A leucine near the beginning of the target chain, an alanine racemase from Faecalibacterium, is touched by both the framework and CDR3 of the starting nanobody.

Target: MGSVLQVIGIMPLKKNVPHPRTADWKLKTCPECGRECWYQTNNAKLVLRVNPDMKFVCSECALKAGRN

Starting nanobody: QVQLQESGGGLVQAGGSLRLSCAASGGTSSIGLMGWFRQAPGKEREFVAASDLNNNILYYADSVRGRFTISRDNAKNTVYLEMNSLKPEDTAVYYCAAERRSGYYPTSSRKYMFWGQGTQVTVSS

Co-folded model of the target and the binder:
Amino acid sequence: MGSVLQVIGIMPLKKNVPHPRTADWKLKTCPECGRECWYQTNNAKLVLRVNPDMKFVCSECALKAGRN
Amino acid sequence: QVQLQESGGGLVQAGGSLRLSCAASGGTSSIGLMGWFRQAPGKEREFVAASDLNNNILYYADSVRGRFTISRDNAKNTVYLEMNSLKPEDTAVYYCAAERRSGYYPTSSRKYMFWGQGTQVTVSS
């Protein structure tokens, strides 16, 4: 199902979650809007092995991507 | 046990919009994956969209990319499918599906333990 599937990882915005919930969360900017968000590094490594073309965006941009 | 109830289906003109809802009830302590499938007459059931609640991942079939949005109520027991720019080929019975565990292959219908009864969406040209 790889190339015929759109896969989007949702990164919590830092303004909504001021502190990382686990040690593997790293700050990253949303590639769509530039706002600071949390990249869940360990989880991302696992899901990227199965979905190598997926992208990660903030929660607000994820809603726009589905609608557009 | 877990019960899923779809609503929001109906007849709509091409280019129009609909919002499907799926409410989960019963012994629902933690659902980790919720998704939508559809089946048109004479065709195999196909994946539409899913939300992996544990890993914060959204999945969309390429055929609905940019037109459909899956979302969830903050209460975590209701998922929505907002369908925009509807086409006649979107005509189908839409099924909500759920699973307690998240993981690989959310596009496979065999992944999901719980299913709704389906709601008809008809898009007229």

That leucine, L5, lies on a strand that the binder follows. Binder residues N56, L58, Y60 and D62 form backbone hydrogen bonds with target I10, I8, Q6 and V4, respectively. Nearby, binder I57 and Y104 reach target V47 and V50, on a helix. Numbering is sequential along each chain, rather than by an antibody scheme.

All structures and binding outcomes here are computed, not measured. Each mutant is built on the best design so far, called the parent.

## Mutant 1

With N to G at position 56 and Y to N at position 104, predicted affinity falls far below the parent's. No reliable pose emerges. In the parent, N56 in CDR2 pairs with the backbone of target I10, and Y104 in CDR3 covers target V50. Glycine may loosen the pairing, while asparagine offers little nonpolar surface.

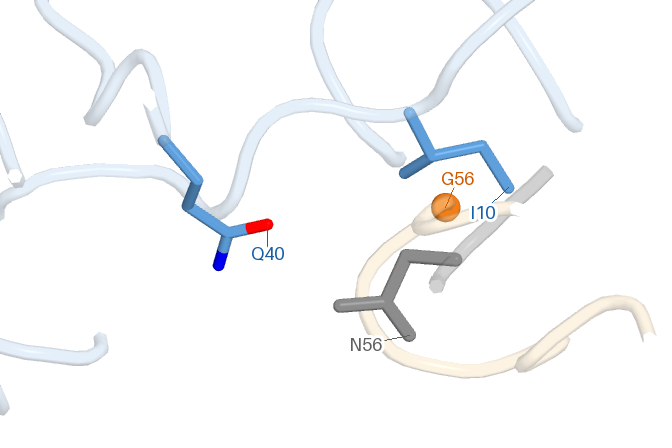
N to G at position 56 near target I10 and Q40, with the old side chain gray, the new one orange and target residues blue. The close-ups each come from a single predicted structure, whose polar contacts are dashed; the text goes by what most predictions agree on, which may be fewer bonds.

## Mutant 2

Relative to the parent, N to L at position 55 and I to T at position 57 strengthen the predicted association. N55 only grazes target N43, whereas leucine rests against both N43 and V47. The smaller T57 keeps target V47 but gives up target M54. Added nonpolar contact with the helix plausibly outweighs that loss. This mutant becomes the parent.

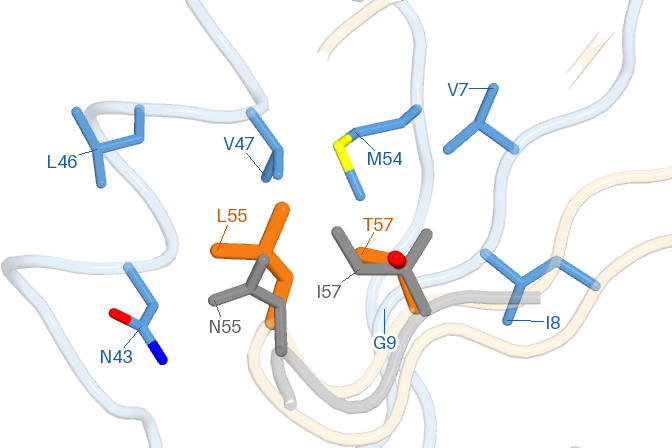
I to T at position 57 and N to L at position 55, near target N43, V47 and M54.

## Mutant 3

The binder bearing Y to I at position 59 and Y to F at position 104 is predicted to engage less tightly than the parent. I59 still touches target L5 and V7, and F104 adds target L46 to V50. Binder N56 gains a hydrogen bond to the target I10 backbone, while T57 leaves target V47. These mixed changes offer no clear explanation.

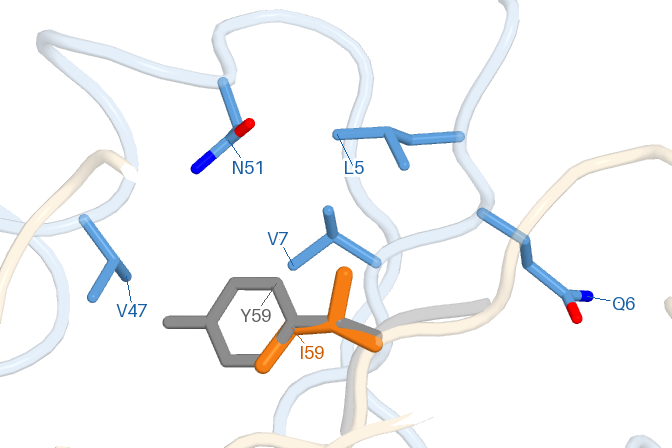
Y to I at position 59, near target L5 and V7.

## Mutant 4

With M to V at position 34 and N to D at position 54, predicted affinity improves over the parent's. Position 34, in CDR1, makes no lasting target contact either way. D54 keeps the backbone hydrogen bond to target N43, and binder T57 loses its packing against target V47. The contacts do not account for the gain. Both mutations carry forward.

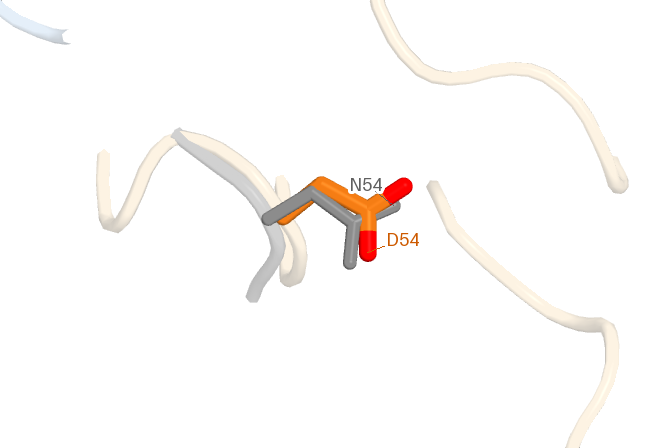
N to D at position 54, with no target residue close enough to draw.

## Mutant 5

Y to F at position 59 and T to N at position 107 greatly weaken the modelled association, leaving no dependable pose. In the parent, both residues lean on target L5, and Y59 also meets target V7. Losing the tyrosine hydroxyl or putting an amide beside a leucine could be responsible.

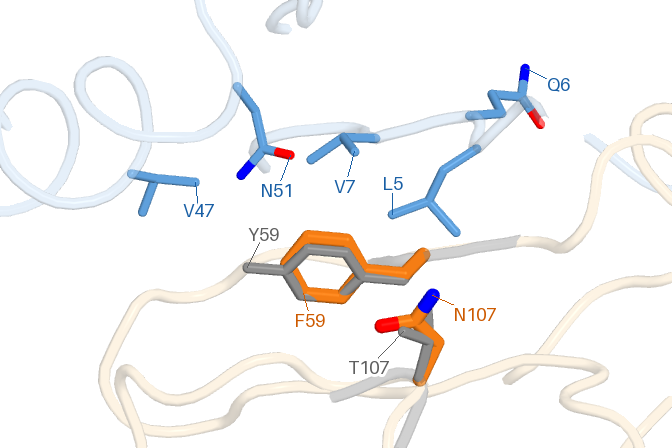
Y to F at position 59 and T to N at position 107, overlaid on the parent's pose near target L5 and V7.

## Mutant 6

A binder with D to T at position 54, T to V at position 57 and Y to L at position 104 is expected to bind more tightly than the parent. T54 preserves the backbone bond to target N43. Valine resembles threonine with a methyl replacing the hydroxyl, and it settles against target V47 and M54, which T57 only brushed.

L104 reaches target V47 as well as V50, and binder Y105 joins it on V50. A fuller hydrophobic cover seems to outweigh a lost salt bridge between binder E82 and target R67. This is the new parent.

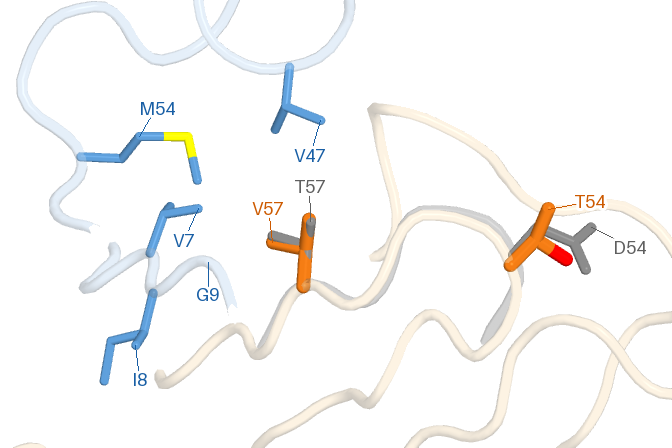
T to V at position 57 and D to T at position 54, with target V7, V47 and M54.

## Mutant 7

After V to I at position 57 and L to Y at position 104, computed affinity is lower than the parent's. Both restore starting residues. I57 keeps valine's partners, but Y104 only skims target L46 and V50, and binder Y105 loses V50. The cost therefore seems to lie in CDR3, although the mutations are not tested separately.

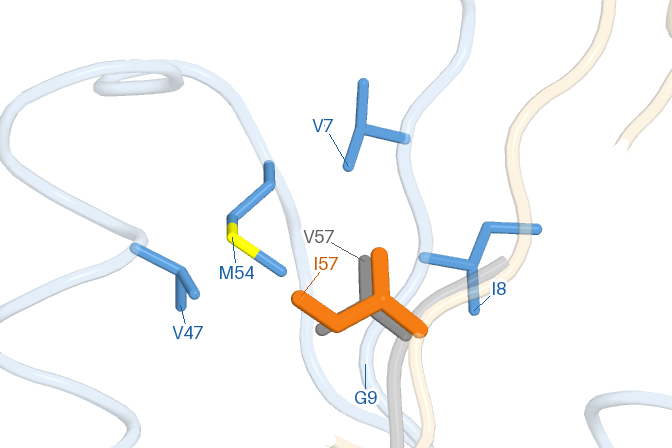
V to I at position 57, near target V47 and M54.

## Mutant 8

Compared with the parent, T to V at position 54 and V to Y at position 57 sharply weaken the predicted association. Y57 adds contact with target G9 and a hydrogen bond to target N43. However, V54 loses its bond to N43, binder L55 leaves the helix, and binder N56 loses a hydrogen bond to target Q40. The large ring may win its contacts by displacing its neighbors.

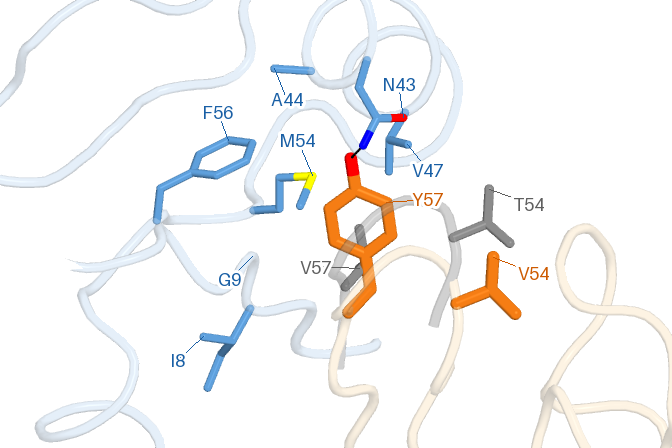
V to Y at position 57 and T to V at position 54, with target G9, N43, V47 and M54.

## Mutant 9

The binder carrying L to S at position 55 and L to V at position 104 is predicted to hold less tightly than the parent. S55 trades packing on target N43 and V47 for a backbone bond to N43, and V104 makes no steady contact. Binder N56 also loses target Q40, and Y105 loses target V50. Both replacements may be too short to cover the helix.

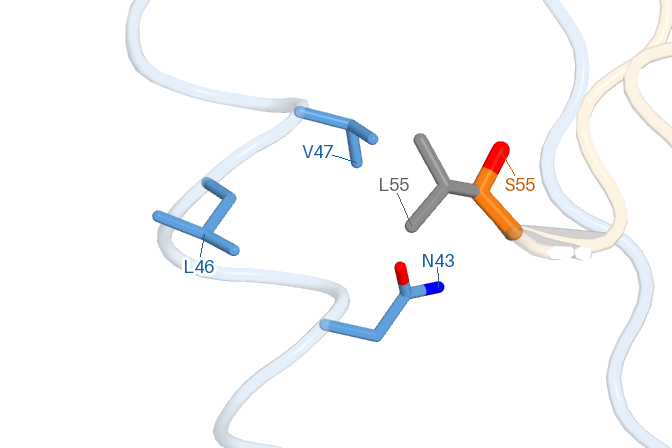
L to S at position 55, near target N43, L46 and V47.

## Mutant 10

With L to M at position 58 and L to W at position 104, predicted affinity drops below the parent's. M58 keeps its backbone bond to target I8 and extends its packing from target I10 to I8 and A62. Yet W104 finds no stable contact, and binder Y105 comes off target V50. Fit probably matters more here than hydrophobic bulk.

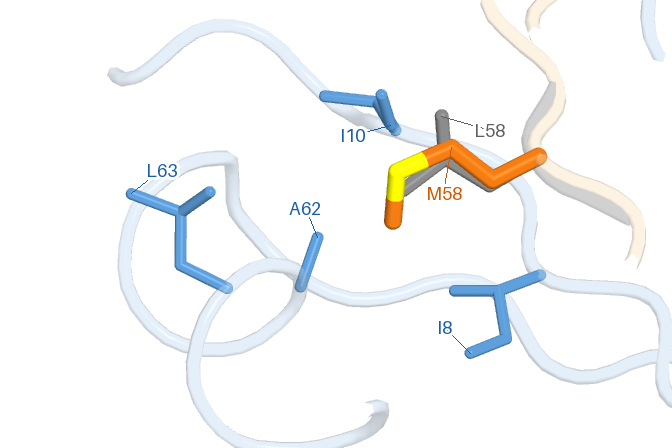
L to M at position 58, near target I8, I10 and A62.

## Mutant 11

Together, N to F at position 56, L to N at position 58 and Y to I at position 105 greatly weaken the computed association. The backbone bonds to target I10 and I8 survive, and N58 still touches I10. F56 packs against target P12 and Q40 but lacks the amide to hydrogen-bond with Q40. Binder I105 and L104 both lose the helix, suggesting that strand pairing alone is insufficient.

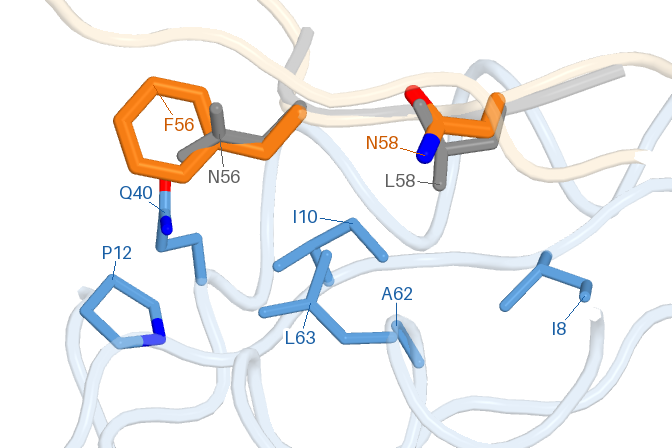
N to F at position 56 and L to N at position 58, near target I8, I10, P12 and Q40.

## Mutant 12

The binder with L to W at position 58, L to D at position 104 and T to S at position 107 is predicted to engage far less tightly than the parent. Its pose is uncertain. Tryptophan may crowd target I10, aspartate would bring charge to target V47 and V50, and serine offers less surface to target L5.

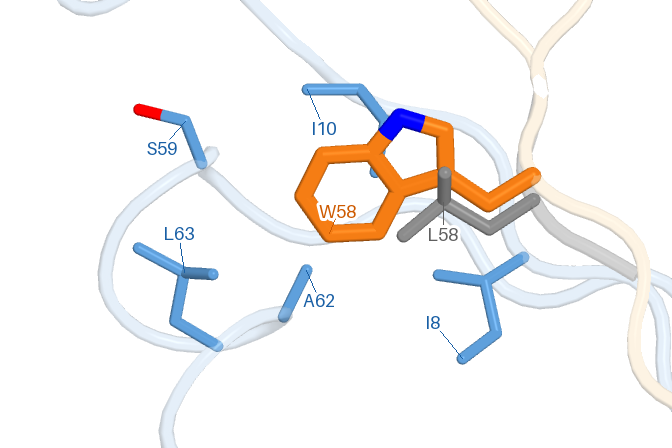
L to W at position 58, near target I8, I10 and A62.

## Mutant 13

Following N to I at position 56 and V to M at position 57, predicted affinity is far lower than the parent's, with no trustworthy pose. Isoleucine cannot reproduce asparagine's side-chain hydrogen bonding beside target Q40. Methionine is nonpolar like valine, but may be too long for the space by target V47 and M54.

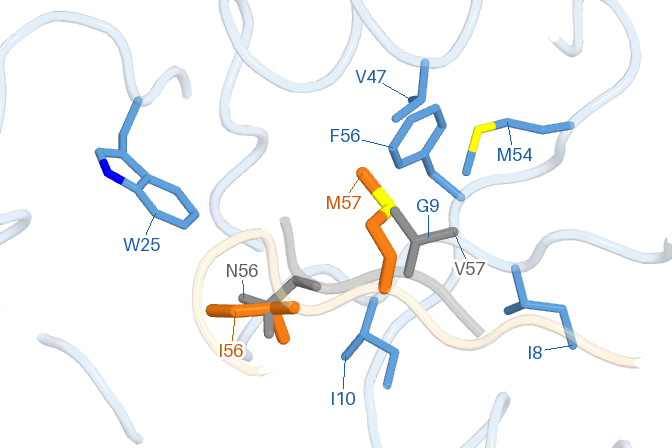
N to I at position 56 and V to M at position 57, near target I10, V47 and M54.

## Mutant 14

Relative to the parent, V to L at position 57 and L to Y at position 58 severely weaken the modelled association. L57 retains target V47 but loses target M54. Y58 adds target A62, and the binder E82 salt bridge to target R67 returns. Meanwhile, binder L55 loses target N43 and N56 loses target Q40, so the larger pair may shift CDR2.

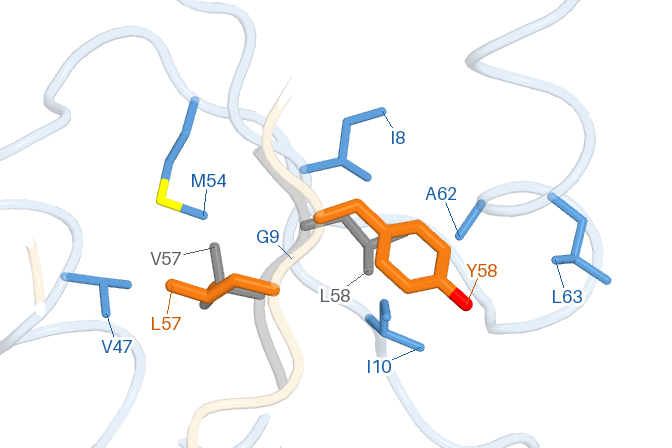
L to Y at position 58 and V to L at position 57, near target I10, V47, M54 and A62.

## Mutant 15

A binder bearing L to N at position 55 and N to T at position 56 is expected to bind much less tightly than the parent. N55 scarcely reaches target N43 and V47, while T56 keeps the backbone pairing but loses target Q40. Binder L104 also loses target V47, and Y105 loses target V50, hinting that the two loops support each other.

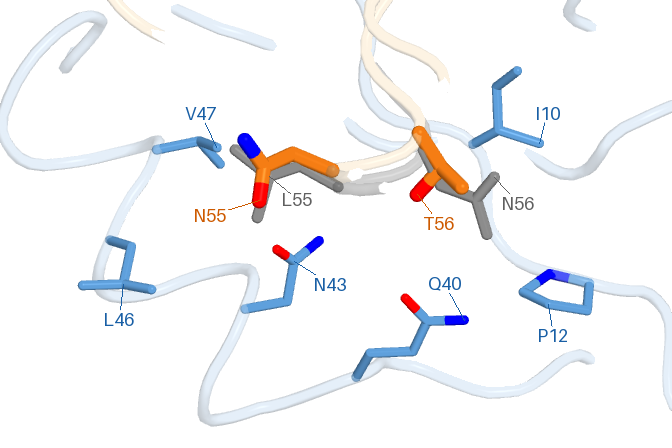
N to T at position 56 and L to N at position 55, near target I10, Q40, N43 and V47.

## Mutant 16

With Y to M at position 59 and L to I at position 104, computed affinity falls well below the parent's by a large margin. M59 still meets target V7. I104, which branches nearer the backbone than leucine, keeps target V50 but misses V47, and binder N56 loses target Q40. These modest changes only partly explain the drop.

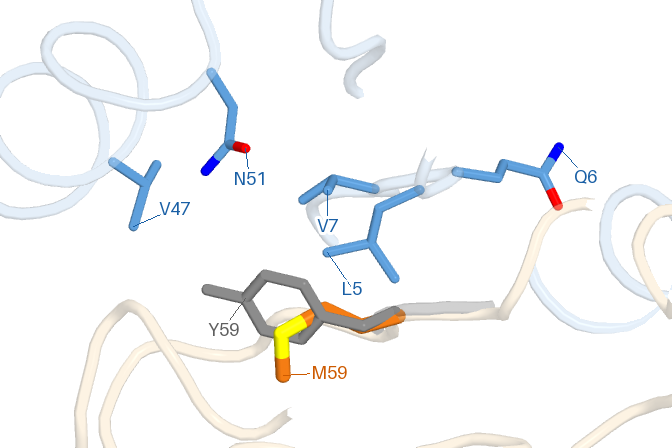
Y to M at position 59, near target L5 and V7.

## Mutant 17

L to R at position 55 and V to D at position 57 greatly weaken the predicted association, and no convincing pose remains. Both parent residues pack against target V47. Charged replacements would probably have to shed water there without finding a compensating partner.

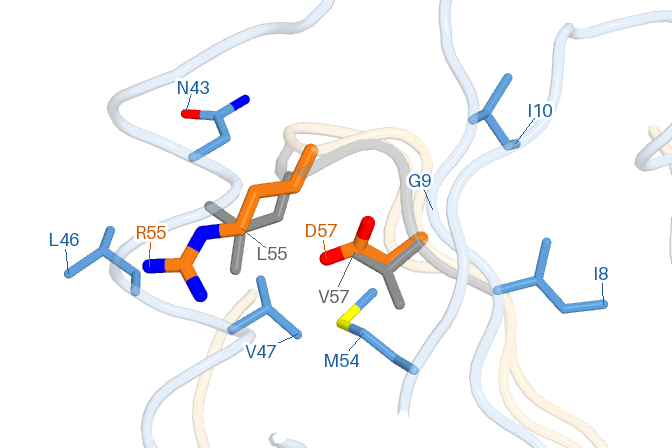
V to D at position 57 and L to R at position 55, overlaid on the parent's pose near target N43, V47 and M54.

## Mutant 18

The binder with V to K at position 57, Y to L at position 59 and T to N at position 107 is predicted to engage far more weakly than the parent. It cannot be placed reliably. Lysine brings charge toward target V47 and M54, leucine removes the ring beside target V7, and asparagine makes the contact with target L5 more polar. Any could contribute.

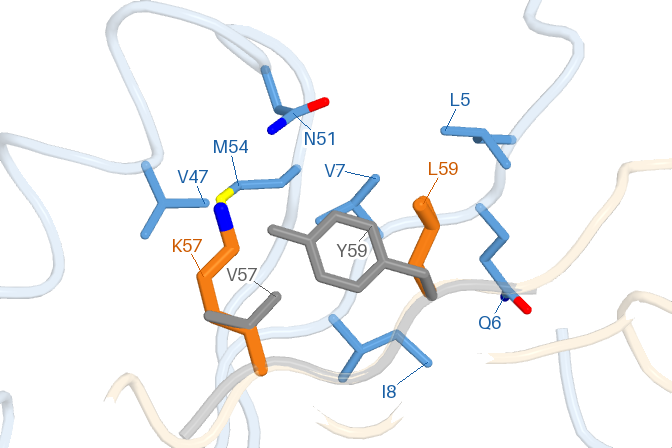
V to K at position 57 and Y to L at position 59, overlaid on the parent's pose near target V7, V47 and M54.

## What the target wants

The best design is mutant 6, which has a confidently modelled interface and is predicted to bind far better than the start. It differs from the starting nanobody at V34, T54, L55, V57 and L104.

Final design: QVQLQESGGGLVQAGGSLRLSCAASGGTSSIGLVGWFRQAPGKEREFVAASDLTLNVLYYADSVRGRFTISRDNAKNTVYLEMNSLKPEDTAVYYCAAERRSGLYPTSSRKYMFWGQGTQVTVSS

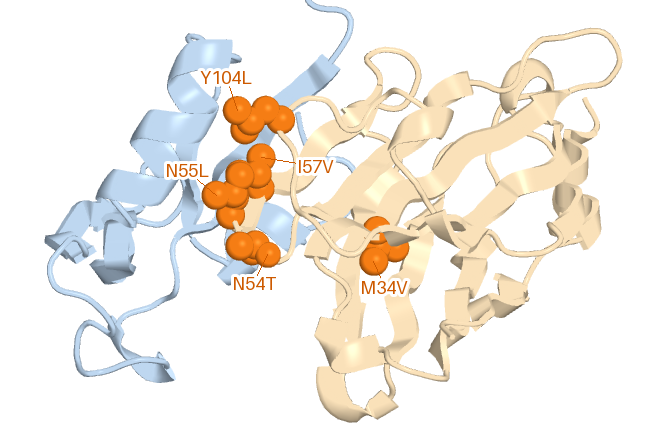
The whole final complex, with the target pale blue, the binder pale orange and side chains that differ from the start shown as orange spheres.

Since every mutant combines mutations, preferences at single positions are inferences. The predictions favor preserving the backbone pairing of binder positions 56, 58, 60 and 62 with the target strand. Along it, they favor N56 for its hydrogen bond to target Q40, L58 against target I10, Y59 against target V7 and T107 against target L5. The unvaried framework adds support, with binder F47 on target L5, R65 on target Q6 and T69 on target L63 and A65.

Around the helix, the predictions favor nonpolar side chains of moderate size: leucine at 55 against target N43 and V47, valine at 57 against target V47 and M54, and leucine at 104 across target V47 and V50. Binder Y105 completes the cover on V50, while a small polar residue at binder position 54 accompanies the backbone bond to target N43.

They disfavor charge beside the helix valines, long or bulky residues at 57, rings at 58 and 104, and new contacts gained at the expense of those that neighboring residues already make.